# Nanobody variants against PemK

The target is the growth inhibitor PemK from Sphingomonas.

Target sequence: MTDFRPGALARVPFPYVDKNRLSHRPAVVVAVVPDGPEGPLLWVLMVTSAENPRWPGDIDVIDNHAAVGLPAPSLIRTAKIATVAARDAEWRGDIGPDLWAAVCERLGRHAQAWQSA

Starting nanobody, numbered sequentially along the chain: QVQLVESGGGLVQAGGSLRLSCAASGRPSNIIVAGWFRQAQGKEREFVATIGWTNGSTYYTNSVKGRFTISRDDATNTVYLQMNSLKPEDTAIYYCAALQLVKNPVSGIWVPILYWGQGTQVTVSS

Folding the sequences together gives this model.
């Protein structure tokens, strides 16, 4: 069983996906929630192609995508958090301290705007 | 310092309903996700439901889908778990949990901190 940590890059099942093909997507681990008989859970941010329309708070991973384990230019979609079982996730790398700091700053902006309104 | 306080537990007959509340003290900043977990006597704590603060998405364990609803009230900074069609198997201590992102002021490194409430007992009689 792979030990995940905040900032890890994983491939995770996408729960609202096409019916005939498994769709696994890259995702950034934000937290590992220790839990009972089904093993730990992950709270993750979904990653999508840089060719898709941007959402507020997306972080570009364009020039450095290969270095962090992404096969193509990508967007870390900080507004799209999901819950997945750690046993269903495959570790693929770590986004590194600079991208992790950017992720946390963007999450903080989302939370501040939401909670302080 | 985040403090989570659960309320709304109690004794209810099978088929009944309860609404749990979880209030976060001090109007904390950078809470990004909250959830409910439960622990029955003699078992490990298990996931029940989560709600994302950044996007409002919800996620449920299979045994509660269609019966439980997690929600939030931004005006009161409170998370709820509406529990309908309760079964004896739902008997457990229910814990609220929340994830805060905190920046270390010296290093500048962000860390996620997971907070737990003290729990509220739900007992479903047959």
């Amino acid at each position: 069983m792979t030990d995940f940590r905040p900032g890890a890059l994983a491939r995770v099942p996408f729960p609202y996906v096409d019916k005939n093909r498994l769709s696994h997507r890259p995702a950034v681990v934000v937290a590992v929630v220790p839990d009972g008989p089904e093993g730990p859970l992950l709270w993750v941010l979904m990653v999508t192609s840089a060719e898709n329309p941007r959402w507020p708070g997306d972080i570009d991973v364009i020039d450095n995508h290969a270095a962090v384990g992404l096969p193509a230019p990508s967007l870390i979609r900080t507004a799209k958090i999901a819950t997945v079982a750690a046993r269903d996730a495959e570790w693929r790398g770590d986004i590194g301290p600079d991208l992790w700091a950017a992720v946390c700053e963007r999450l903080g902006r989302h939370a501040q705007a939401w909670q302080s309104a | 310092q985040v403090q989570l306080v659960e309320s709304g537990g109690g004794l209810v007959q099978a088929g009944g309903s309860l609404r749990l509340s979880c209030a976060a003290s001090g109007r904390p900043s950078n809470i990004i996700v909250a959830g409910w977990f439960r622990q029955a006597q003699g078992k490990e704590r298990e996931f029940v439901a989560t709600i994302g603060w950044t996007n409002g998405s919800t996620y449920y364990t299979n045994s509660v889908k269609g019966r439980f609803t997690i929600s939030r009230d931004d005006a009161t900074n409170t998370v709820y778990l509406q529990m309908n069609s309760l079964k004896p198997e739902d008997t457990a201590i229910y814990y609220c949990a929340a994830l805060q992102l905190v920046k270390n002021p010296v290093s500048g490194i962000w860390v996620p901190i997971l907070y737990w409430g003290q729990g509220t007992q739900v007992t479903v009689s047959s």

All structures and binding effects described here were computed, and none was measured in an experiment.

## 1. Leucine 99 to arginine

Mutating CDR3 leucine 99 to arginine was predicted to impair binding relative to the starting design, the initial template. Leu99 had rested against the target's Ala31 and Trp43, whereas the variant could not be placed reliably. A long, charged side chain probably suited this nonpolar patch poorly.

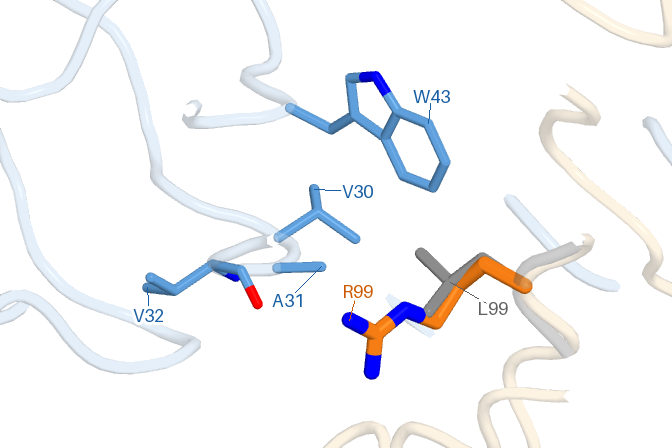
Leucine 99 to arginine, overlaid on the template's pose near target Ala31 and Trp43, with the old side chain gray, the new one orange and target residues blue. Each close-up shows one of several predicted models, with close polar atoms joined by dashes; the discussion ignores those that don't recur across predictions.

## 2. Isoleucine 32 to histidine

With CDR1 isoleucine 32 changed to histidine, predicted affinity was lower. Ile32 had touched Leu107 on a target helix, and the variant's binding geometry was uncertain. The more polar imidazole may have been a poor replacement in this aliphatic contact.

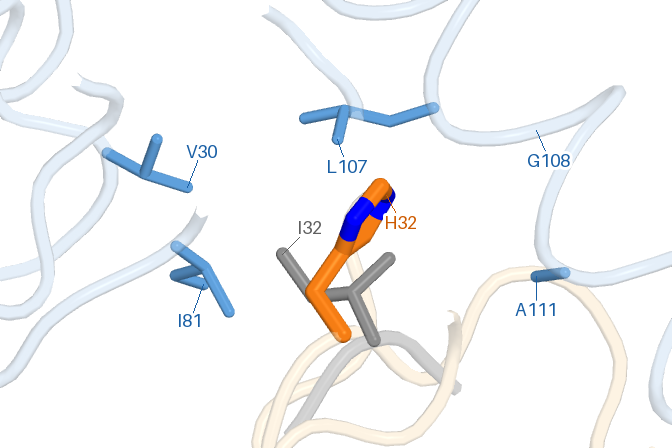
Isoleucine 32 to histidine, overlaid on the template's pose near target Ile81, Leu107 and Ala111.

## 3. Valine 33 to proline, tyrosine 59 to arginine, leucine 99 to glutamate

The combination of valine 33 to proline, tyrosine 59 to arginine and leucine 99 to glutamate underperformed in silico. In the template, Val33 (CDR1) met target Trp43 and Ile81, Tyr59 (CDR2) met Thr83, and Leu99 met Ala31 and Trp43. No dependable complex emerged. Charge at position 99 was again a suspect, although the three effects could not be separated.

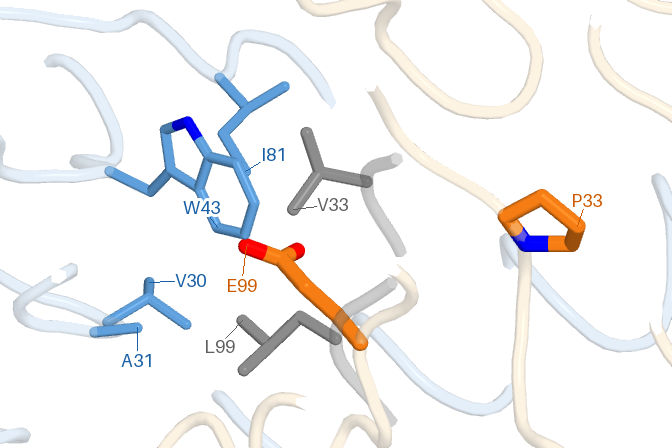
Leucine 99 to glutamate and valine 33 to proline, overlaid on the template's pose near target Ala31, Trp43 and Ile81.

## 4. Leucine 101 to arginine

Changing CDR3 leucine 101 to arginine was expected to hurt binding. The leucine had lain against the target's Cys104 and Leu107, and the model could not settle on an orientation for the variant. This nonpolar helix face likely offered little compensation for burying a charge.

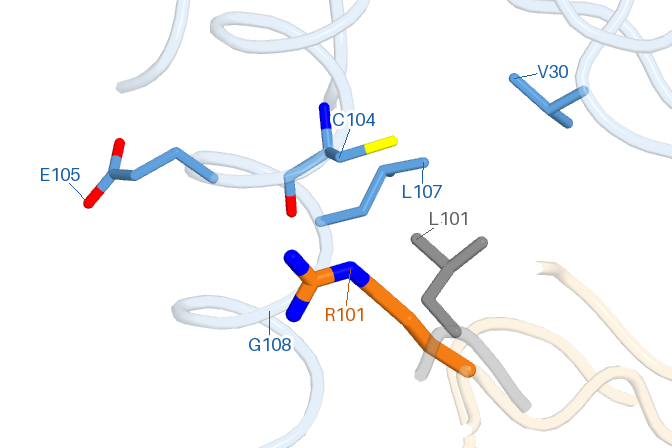
Leucine 101 to arginine beside target Cys104, Leu107 and Gly108.

## 5. Isoleucine 31 to threonine

The CDR1 mutation isoleucine 31 to threonine was strongly favored by the calculation, and the variant became the template. Ile31 had hydrogen-bonded to target Gln115 through its backbone, while Thr31 made no lasting contact. Nanobody Ser29 took over that bond, Leu99 gained target Val30, and Leu101 gained Gly108. In CDR2, Thr54 and Asn55 lost their contacts with target His110 and Ala79, respectively. The benefit may therefore have come from the loops settling differently.

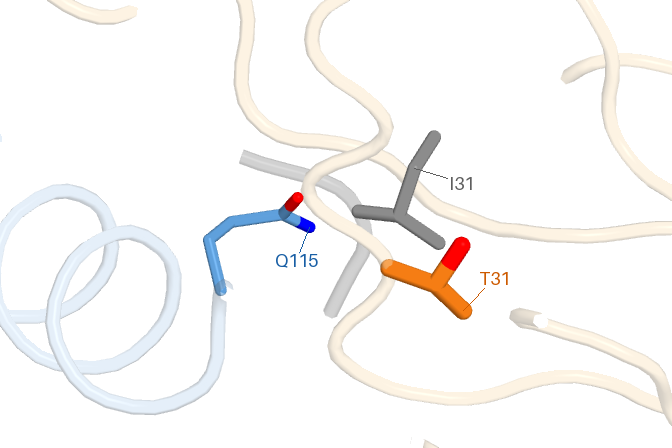
Isoleucine 31 to threonine beside target Gln115.

## 6. Alanine 34 to glycine

Predicted affinity fell when CDR1 alanine 34 became glycine. Both residues only grazed target Trp43. Nanobody Asn30 gained a hydrogen bond to Gln115, but Leu101 lost target Cys104 and Gly108. Removing the methyl group may have loosened the support beneath the binding loops.

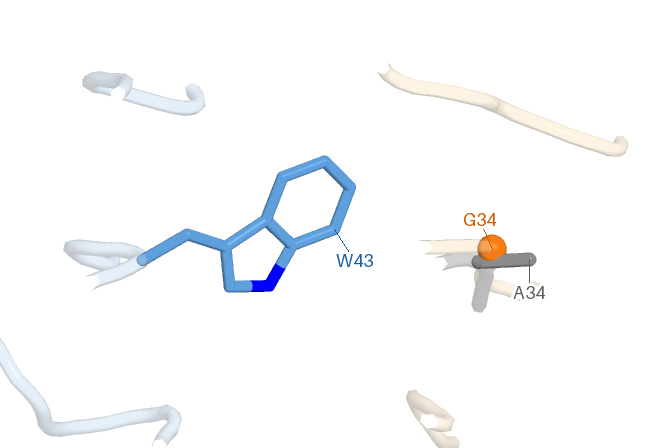
Alanine 34 to glycine beside target Trp43.

## 7. Asparagine 30 to arginine

A variant carrying asparagine 30 to arginine in CDR1 outperformed the template in silico and replaced it. Asn30 had packed only against target Ala111, whereas Arg30 also reached Trp114 and Gln115, and nanobody Trp110 picked up Ala111. The longer side chain's coverage of the helix end apparently outweighed the loss of Ser29's bond to Gln115 and Leu101's contacts with Cys104 and Gly108.

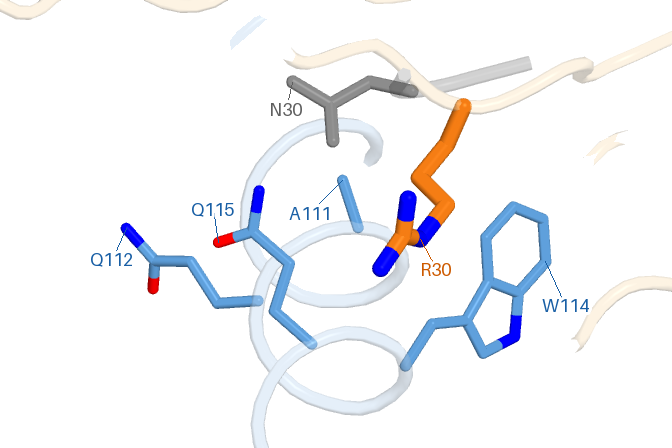
Asparagine 30 to arginine beside target Ala111, Trp114 and Gln115.

## 8. Serine 29 to phenylalanine, glycine 52 to valine

Together, serine 29 to phenylalanine (CDR1) and glycine 52 to valine (CDR2) were predicted to impair binding severely. Neither original residue had held a stable contact. Phe29 merely brushed target Gln115, and Val52 made a nonpolar contact with Ile81. These added contacts did not explain the decline.

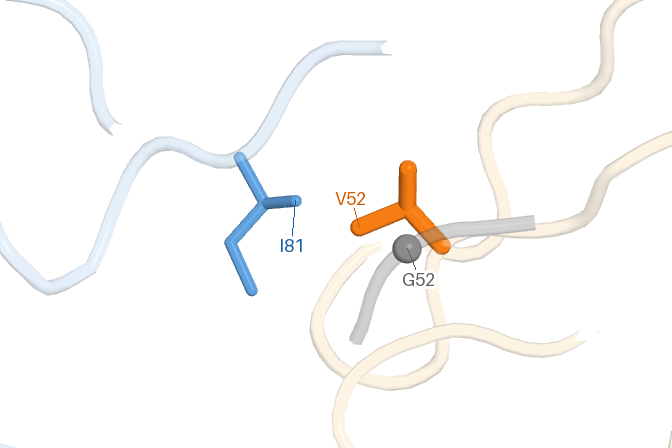
Glycine 52 to valine beside target Ile81.

## 9. Serine 29 to phenylalanine

On its own, serine 29 to phenylalanine was disfavored by the calculation. The ring again only skimmed target Gln115, so it probably remained largely exposed. Nanobody Glu46 gained Pro37 as Glu44 lost Gly36, and Trp110 traded target Ala111 for Cys104. The drop was smaller than for the pair, suggesting that Val52 had added a penalty in that setting.

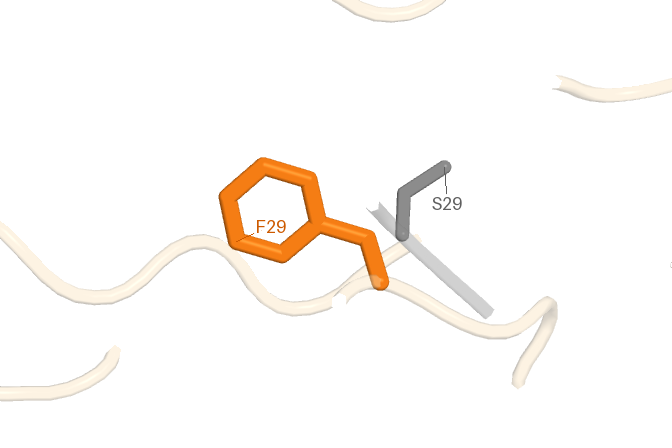
Serine 29 to phenylalanine, with no target residue near enough to be shown.

## 10. Tyrosine 59 to phenylalanine, leucine 101 to glutamate

Predicted affinity was much lower with tyrosine 59 to phenylalanine plus leucine 101 to glutamate. In this template, Tyr59 had no persistent contact, while Leu101 sat against target Leu107 and Ala111. The variant lacked a reliable binding geometry. A carboxylate on the nonpolar helix face was the likelier cause, echoing Arg101, though it was not tested alone.

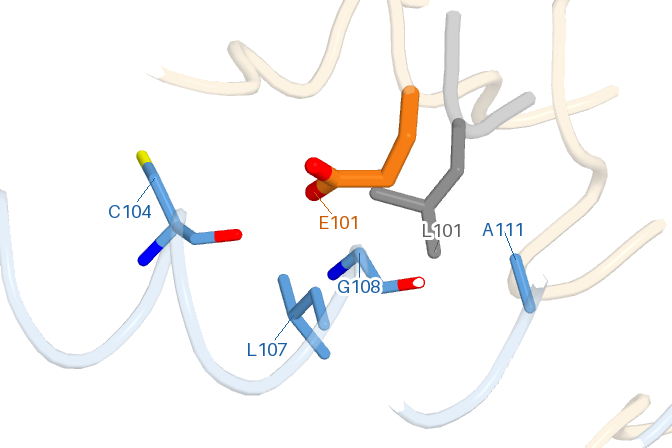
Leucine 101 to glutamate beside target Cys104, Leu107 and Ala111.

## 11. Arginine 30 to threonine, tyrosine 59 to glutamate

Pairing arginine 30 to threonine with tyrosine 59 to glutamate was expected to hurt binding. Thr30 kept the packing against target Ala111 and Trp114 but met Gln115 through a hydrogen bond instead. Glu59 made only glancing contact with Thr83. Either reduced bulk at position 30 or the new charge at 59 could have been responsible.

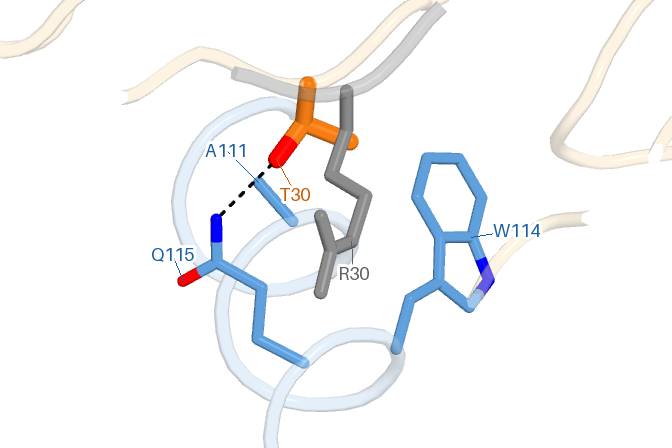
Arginine 30 to threonine beside target Ala111, Trp114 and Gln115.

## 12. Threonine 31 to isoleucine, threonine 54 to glycine, proline 112 to leucine

The variant combining threonine 31 to isoleucine, threonine 54 to glycine and proline 112 to leucine underperformed by a wide margin in silico. Positions 31 and 54 lost faint contacts with target Trp114 and Ala79, respectively. In CDR3, Pro112 had touched only target Trp100, while Leu112 also reached Val30, Cys104 and Leu107. Nanobody Leu101 gained Gly108, and Phe37 lost Leu41. The contacts gave no clear explanation, but undoing the earlier gain at position 31 was a plausible cause.

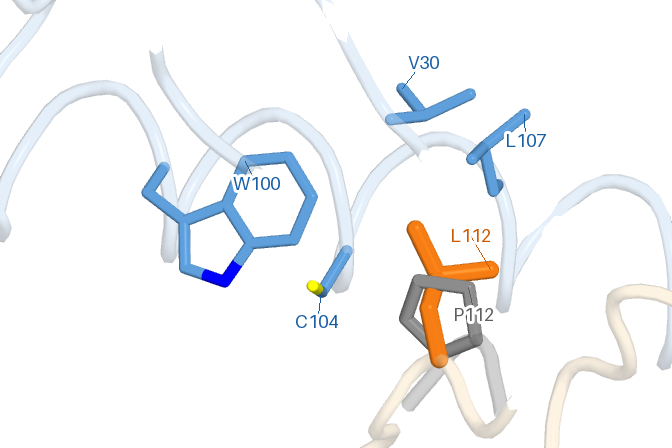
Proline 112 to leucine beside target Val30, Trp100, Cys104 and Leu107.

## 13. Threonine 54 to glycine

Threonine 54 to glycine alone left predicted affinity essentially unchanged, and the template was kept. Only a marginal contact with target Ala79 disappeared. This mutation by itself therefore could not account for the preceding decline.

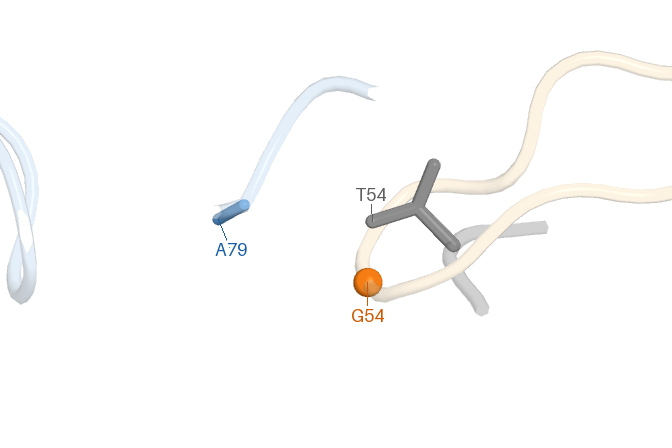
Threonine 54 to glycine beside target Ala79.

## 14. Arginine 30 to phenylalanine, proline 112 to leucine

Arginine 30 to phenylalanine together with proline 112 to leucine was predicted to improve binding, giving a new template. Phe30 retained target Ala111 and Gln115 but not Trp114. Leu112 extended the proline's contact with target Trp100 to Cys104 and Leu107. Framework Phe37 exchanged Leu41 for Pro34 and Trp43, and Arg45 also gained Pro34. Nanobody Thr50 lost its hydrogen bond to Thr83, and Trp110 lost Ala111. Fuller nonpolar coverage of the helix may have helped, though neither mutation was isolated.

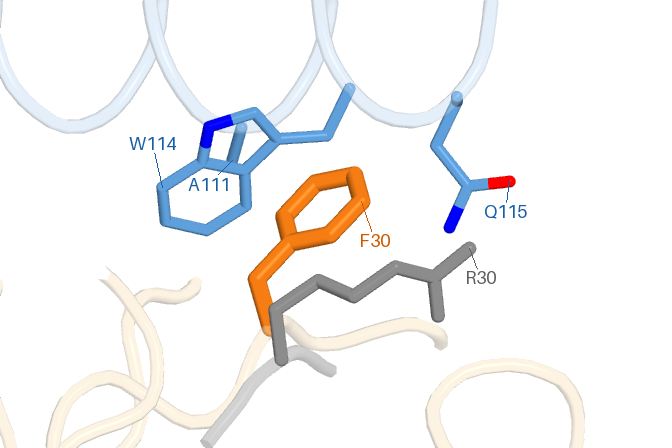
Arginine 30 to phenylalanine beside target Ala111, Trp114 and Gln115.

## 15. Glycine 35 to alanine, asparagine 55 to serine, serine 57 to phenylalanine

The calculation strongly disfavored glycine 35 to alanine (CDR1) combined with asparagine 55 to serine and serine 57 to phenylalanine (both CDR2). Ala35 made fuller contact with target Trp43, as did nanobody Leu114, and Ser55 preserved a hydrogen bond to the Ile81 backbone. Phe57 replaced the serine's bond to that backbone with packing along Ile81, Ala82 and Thr83. Meanwhile, framework Phe37 lost Pro34 and Trp43, and Glu44 lost Gly36. The added bulk may have pushed the framework away from the target.

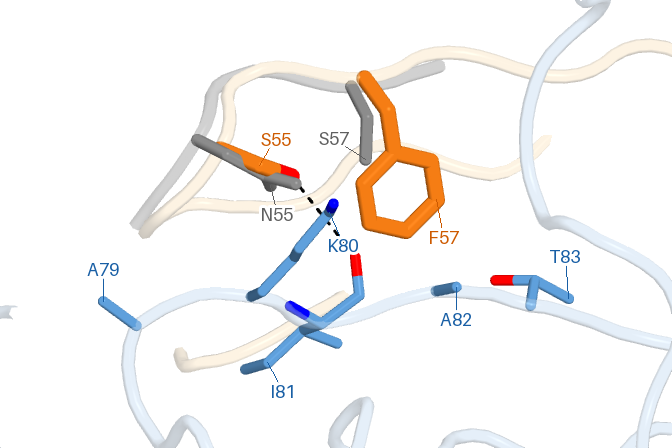
Serine 57 to phenylalanine and asparagine 55 to serine beside target Ala79 through Thr83.

## 16. Glycine 52 to valine, threonine 54 to glycine, leucine 101 to alanine

Combining glycine 52 to valine, threonine 54 to glycine and leucine 101 to alanine was expected to help binding, and this variant became the template. Val52 gained target Ile81, while nanobody Ile32, Val33 and Asn55 lost their contacts with it. Thr54 had hydrogen-bonded to the Ala79 backbone and touched Ala79, Ile81 and Trp114, whereas Gly54 only grazed Trp114. Ala101 kept just faint versions of the leucine's contacts with Leu107 and Gly108, and framework Asn77 gained target Gln115. Gly54 may have made room for Val52, and Leu112 may have made a large residue at 101 unnecessary, but no single mutation could be credited.

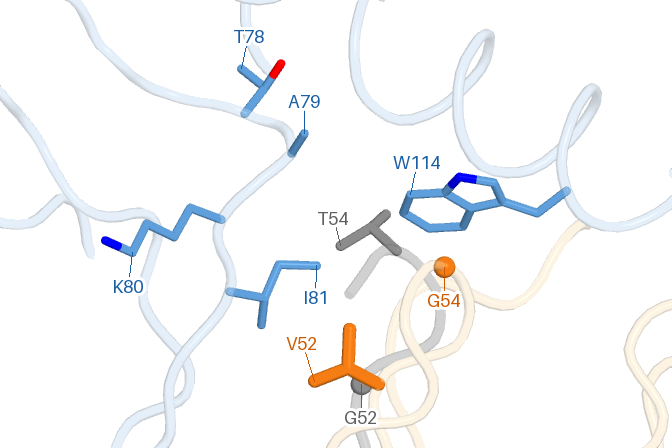
Threonine 54 to glycine and glycine 52 to valine beside target Ala79, Ile81 and Trp114.

## Final design and target preferences

The best design overall carried Phe30, Thr31, Val52, Gly54, Ala101 and Leu112. Its predicted affinity was much higher than the starting design's, and its interface was modelled with confidence.

Final sequence: QVQLVESGGGLVQAGGSLRLSCAASGRPSFTIVAGWFRQAQGKEREFVATIVWGNGSTYYTNSVKGRFTISRDDATNTVYLQMNSLKPEDTAIYYCAALQAVKNPVSGIWVLILYWGQGTQVTVSS

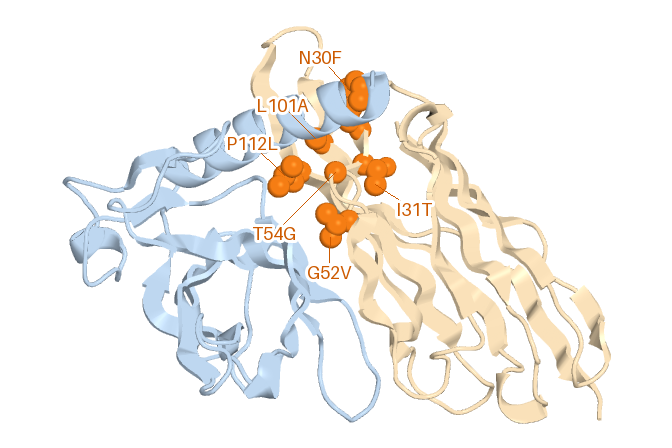
The final complex, with the target pale blue, the nanobody pale orange and side chains that differ from the start as orange spheres.

The predictions favored nonpolar coverage of two target surfaces. On the strands, nanobody Leu99 covered Val30, Ala31 and Trp43, with Val33 and Thr50 also against Trp43 and Val52 against Ile81. Along the helix, nanobody Ile32, Trp110 and Leu112 covered the face from Trp100 to Gln112, and a large residue at position 30 reached Ala111 and Gln115. Framework Arg45 and Phe47 held the target's Pro34 to Gly36 loop through backbone hydrogen bonds.

Threonine was strongly preferred to isoleucine at nanobody position 31, and alanine to glycine at 34 by a smaller margin. The calculations argued against charge at 99 or 101, histidine at 32 and phenylalanine at 29. Val52 and Leu112 were favored only in particular combinations, and extra contacts alone did not ensure higher predicted affinity.